# Nanobody substitutions against a Myxococcota DUF1579 protein

The starting design is a 126-residue nanobody (VHH) that cannot be placed with confidence anywhere on its target, a DUF1579 domain-containing protein from Myxococcota. All structures and effects on binding described here are computed, not measured.

Target sequence, possibly one domain of the protein: MSKERSGGRWAWVAGMACGLTLALAAMPAPSARSQTASVERFEGAWRYVGGERDQRGLHAAIDRVVDELDLFTREIARVAIRRSLVPEPTLHVRVRDARHLSLQLGDWVSHEVELGRAATQMPGPDGNPTRFRADFDGGRIVTHEDSARGSRVNQLSLSPDGGHLFMHVRVRAPQLPADIRYALTYRRL

Starting design: EVQLQASGGGLVQAGGSLRLSCAASGRTSSILVVAWFRQAPGKEREFVTAIIWVNGKTSYTDSVKGRFTISRDNAKNTVYLEMNSLKPEDTAVYYCATMVPDPKDYGVGEENFQYWGQGTQVTVSS

Residues are numbered sequentially along each chain, not by an antibody scheme. Each variant is made from the parent, the best design so far.

## 1. Isoleucine in place of Leu32

Binder Leu32 lies in CDR1 and has no reliably assigned contacts. As far as binding the target goes, isoleucine is predicted to be neutral, and it is not kept. Ile32 rests on target Val79 and Ala80, but exchanging such similar hydrophobic side chains probably adds little.

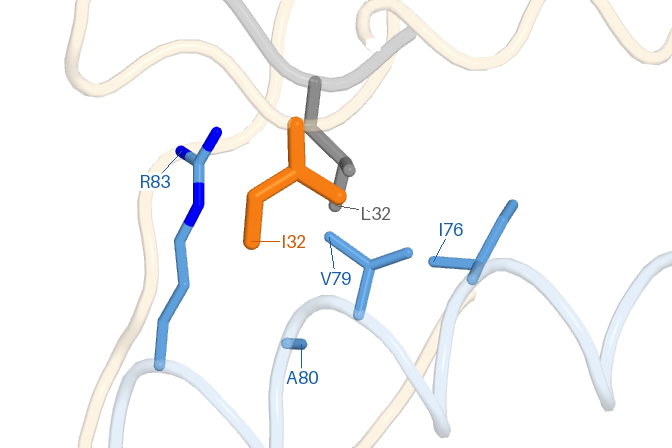
Isoleucine (orange) in place of Leu32 (gray), with target Ile76, Val79, Ala80 and Arg83 in blue. The close-ups each come from a single predicted structure, whose polar contacts are dashed; the text goes by what most predictions agree on, which may be fewer bonds.

## 2. Leucine in place of Ile31

The neighboring CDR1 residue, Ile31, also has no known partners. Leucine is likely a wash, so the parent stands. The binder's placement remains uncertain, leaving no contacts to interpret.

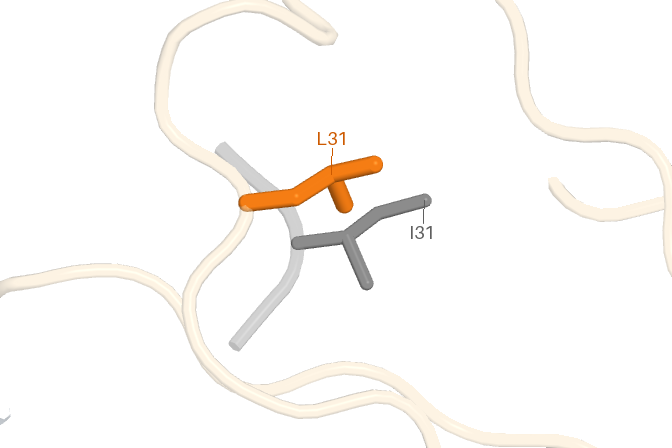
Leucine in place of Ile31, with no target residue close enough to draw.

## 3. Histidine in place of Tyr106

This substitution puts a smaller, more polar ring in CDR3, where the partners of Tyr106 are undetermined. Predicted binding drops, and tyrosine stays. Neither design is positioned reliably enough to show why.

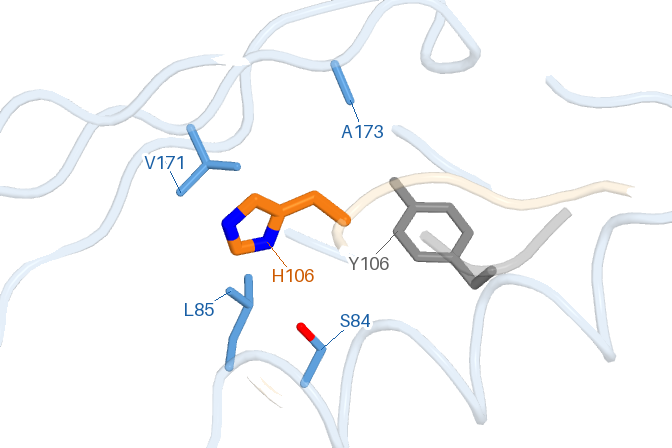
Histidine in place of Tyr106, with the parent overlaid on the new pose near target Ser84, Leu85, Val171 and Ala173.

## 4. Aspartate in place of Lys104

Aspartate reverses the charge of CDR3 Lys104, which has no defined contacts. The computed effect is beneficial, and this variant becomes the parent. The binder now has a credible pose, with Asp104 forming a salt bridge to target Arg149 and a hydrogen bond to target Gln175. Removing a positive charge near that arginine may matter more than the new bonds themselves.

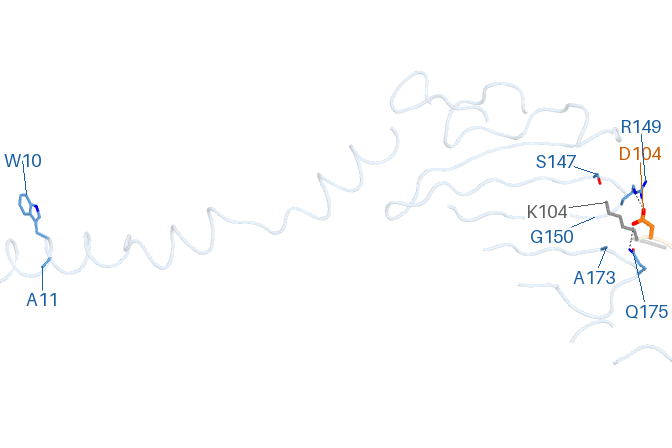
Aspartate in place of Lys104, among target residues including Trp10, Ser147, Arg149 and Gln175.

## 5. Asparagine in place of Asp102

Asp102, in CDR3, only grazes target Ala80. Its uncharged counterpart is likely an improvement and is carried forward. Asn102 makes a backbone hydrogen bond with target Arg149, and the binder resettles.

Binder Leu32, Val54 and Lys57 gain packing against target Ala80, Val79 and Glu75, respectively. Binder Asn55 loses its hydrogen bond to target Glu75, while binder Met99 and Pro101 come away from target Ile76 and Ala80. The benefit may come from this new seating on the target helix as much as from the amide.

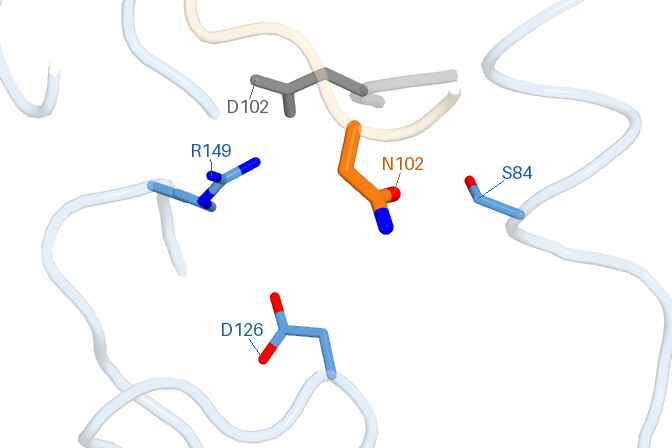
Asparagine in place of Asp102, with the parent overlaid on the new pose near target Ser84, Asp126 and Arg149.

## 6. Tryptophan in place of Phe113

Phe113, late in CDR3, makes no consistent contact with the target. Given tryptophan, modelled binding drops sharply, and the substitution is discarded. The binder no longer docks convincingly. Contacts do not explain this, though the larger ring may disturb the packing that supports CDR3.

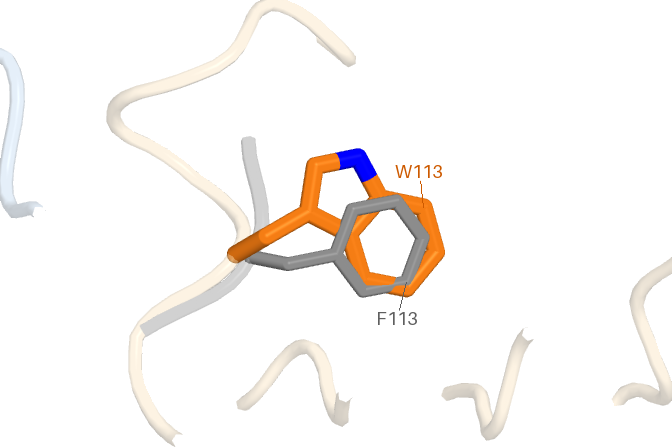
Tryptophan in place of Phe113, overlaid on the parent's pose, with no target residue in drawing range.

## 7. Arginine in place of Gly109

A long, positive side chain replaces CDR3 Gly109, which has no stable target partner. For binding, arginine is predicted to be beneficial, and it joins the parent. Arg109 has no stable partner either, so any explanation is indirect, perhaps a less flexible loop or a better balance with the loop's acidic residues.

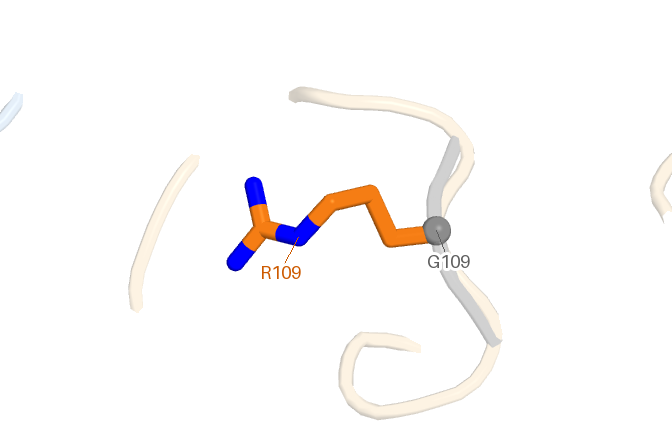
Arginine in place of Gly109, with the parent overlaid on the new pose and no target residue near enough to show.

## 8. Valine in place of Ser59

Ser59, in CDR2, lies against target Phe72. Valine is likely a setback and is not kept. Val59 meets the same ring, so the contacts offer no clear cause. A branched, nonpolar side chain may fit this spot less well than a small polar one.

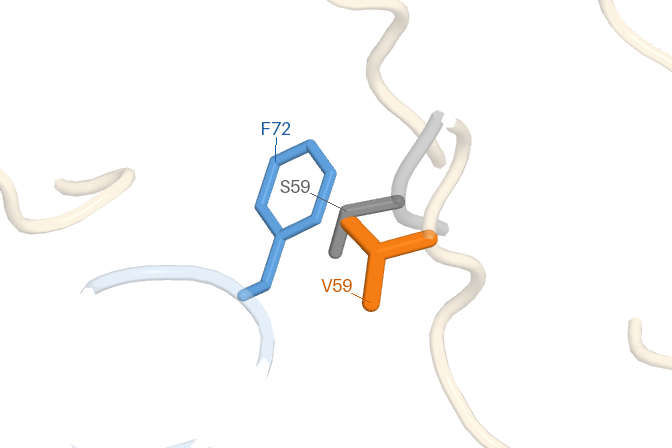
Valine in place of Ser59, beside target Phe72.

## 9. Leucine in place of Asp104

In the current parent, binder Asp104 only brushes target Gln175. With leucine, expected binding stays level, and aspartate remains. Leu104 lightly touches target Arg149 and Gln175, and binder Met99 regains packing on target Ile76. This suggests that position 104 does not need a negative charge.

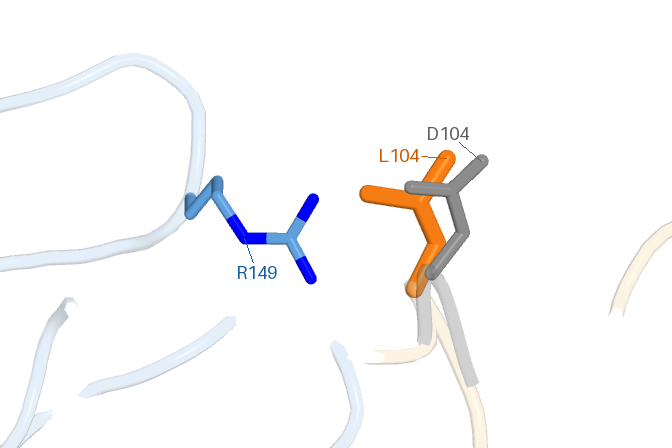
Leucine in place of Asp104, beside target Arg149.

## 10. Leucine in place of Val108

Val108, in CDR3, sits against target Phe72. The longer side chain is computed to be neutral for binding, and the parent is unchanged. Leu108 keeps that contact while the binder moves, so either aliphatic residue seems able to cover the ring.

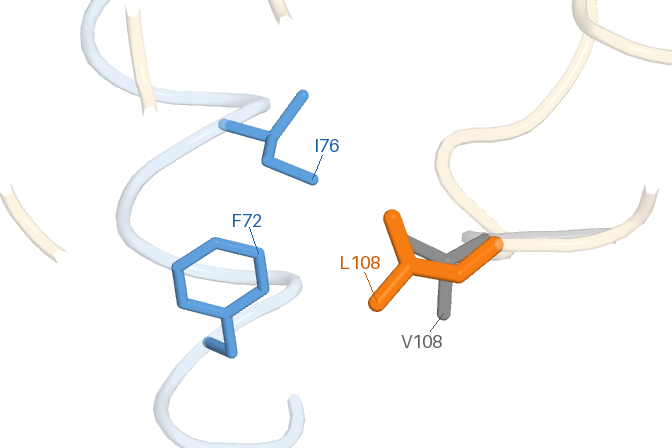
Leucine in place of Val108, with target Phe72 and Ile76.

## 11. Valine in place of Ile51

Ile51, in CDR2, has only a glancing contact with target Phe72. Valine is likely a wash and is not adopted. Val51 has no persistent target contact, and the one it loses probably contributes little.

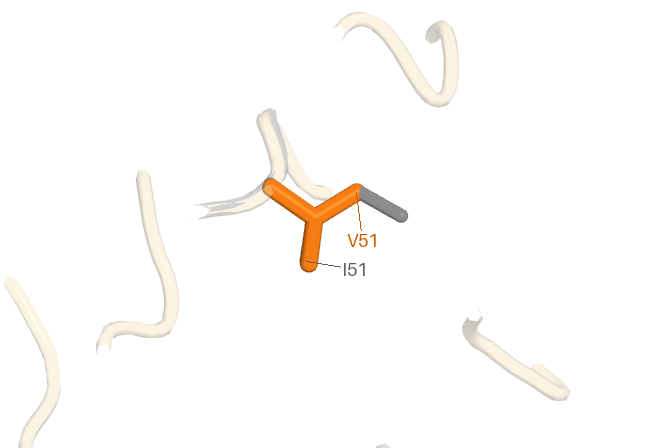
Valine in place of Ile51, with no target residue close enough to draw.

## 12. Glycine in place of Leu32

Binder Leu32 now covers Ile76, Val79 and Ala80 on the target helix. Given glycine, predicted binding drops, so leucine stays. Gly32 just reaches target Arg83, and the binder repositions.

Binder Asn55 gains a hydrogen bond to target Glu75, and binder Pro101 settles on target Val79 and Ala80, which lose their packing with binder Val54 and Tyr106. These adjustments apparently cannot replace a hydrophobic side chain over this nonpolar patch.

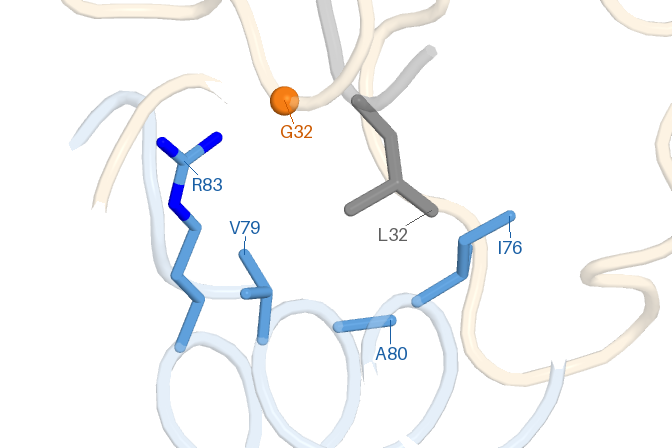
Glycine in place of Leu32, with target Ile76, Val79, Ala80 and Arg83.

## 13. Serine in place of Lys57

Lys57, in CDR2, lies along target Glu75 and forms a salt bridge with it. In the model, serine is detrimental to binding, and lysine is retained. Ser57 merely skims target Phe72 in an altered pose, probably because it lacks both the reach and the charge to hold the glutamate.

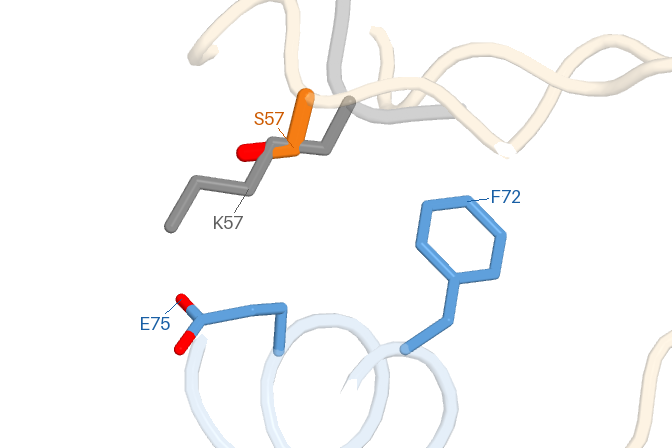
Serine in place of Lys57, with target Phe72 and Glu75.

## 14. Aspartate in place of Ile31

Binder Ile31 now makes a backbone hydrogen bond with target Arg83. Aspartate is likely a setback and is left out. Asp31 forms a salt bridge with that arginine and packs against both it and target Val79.

The binder also shifts, and its Leu32 gives up target Ile76, Val79 and Ala80 to its Pro101. The new charge pair seems to be worth less than the leucine packing it displaces.

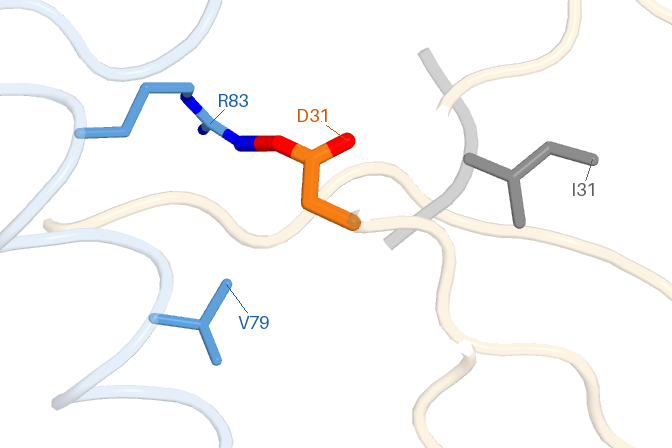
Aspartate in place of Ile31, with the parent overlaid on the new pose near target Val79 and Arg83.

## 15. Serine in place of Asp104

A small, uncharged residue replaces binder Asp104, which is in marginal contact with target Gln175. Computed binding stays level, and the parent stands. The pose changes, but Ser104 keeps the same faint contact. Since leucine is also tolerated, the earlier gain here plausibly comes from losing lysine.

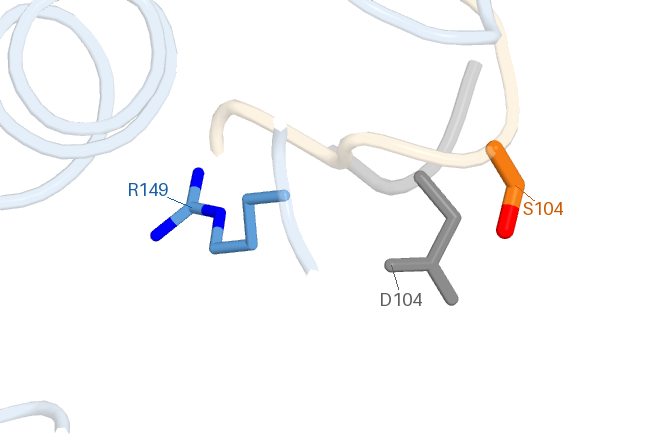
Serine in place of Asp104, beside target Arg149.

## 16. Alanine in place of Ile52

Ile52, in CDR2, nestles among target Phe72, Glu75, Ile76 and Val79. Alanine is predicted to be severely detrimental to binding and is rejected. Of those partners, Ala52 keeps only Phe72.

As the binder moves, its Leu32 and Val54 leave target Ala80 and Val79, and its Pro101 meets target Ala80. Binder Lys57 trades packing on target Glu75 for target Leu71 and Phe72. Isoleucine's bulk appears to anchor the helix and keep the surrounding contacts aligned.

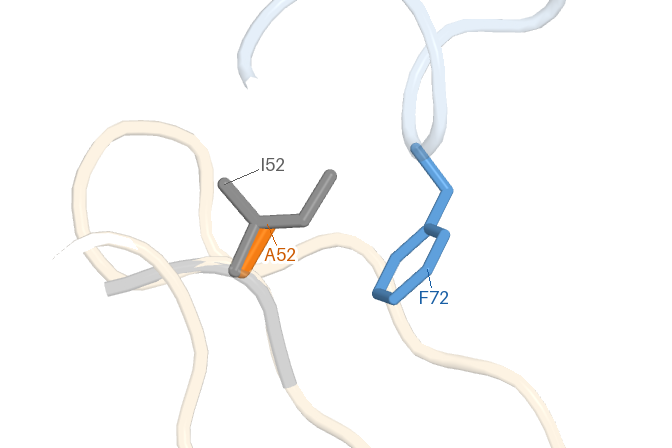
Alanine in place of Ile52, with the parent overlaid on the new pose beside target Phe72.

## The resulting design and what the target favors

The best design overall is variant 7, which carries Asn102, Asp104 and Arg109. Its predicted binding is far better than the starting design's, with moderate confidence in the modelled interface.

Final design: EVQLQASGGGLVQAGGSLRLSCAASGRTSSILVVAWFRQAPGKEREFVTAIIWVNGKTSYTDSVKGRFTISRDNAKNTVYLEMNSLKPEDTAVYYCATMVPNPDDYGVREENFQYWGQGTQVTVSS

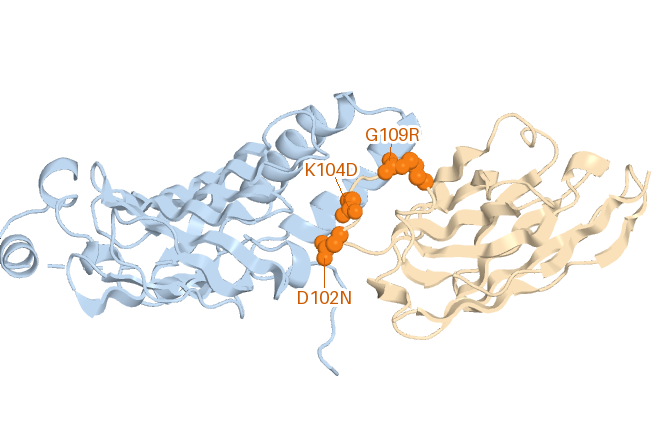
The final complex, with the target pale blue, the binder pale orange and the side chains that differ from the start as orange spheres.

The predictions favor hydrophobic cover for the target's helical face at Phe72, Ile76, Val79 and Ala80. On the binder, this means bulky aliphatic side chains at position 32 and especially 52, with valine or leucine at 108. Binder Tyr106 spans target Ile76, Ala77, Ala80 and Gln175, and is preferred to histidine, although that comparison predates a reliable pose.

Around this core, the predictions favor a long, positive side chain at binder position 57 for target Glu75, and serine over valine at binder position 59. Binder Ser30 and Ile31 engage target Arg83 through backbone hydrogen bonds. In CDR3, asparagine is preferred to aspartate at 102 and arginine to glycine at 109, while 104 accepts aspartate, leucine or serine.

The changes to avoid in the binder, on these predictions, are trimming Leu32, Ile52 or Lys57, enlarging Phe113 to tryptophan, keeping lysine at 104, and adding a salt bridge at 31 at the expense of hydrophobic packing.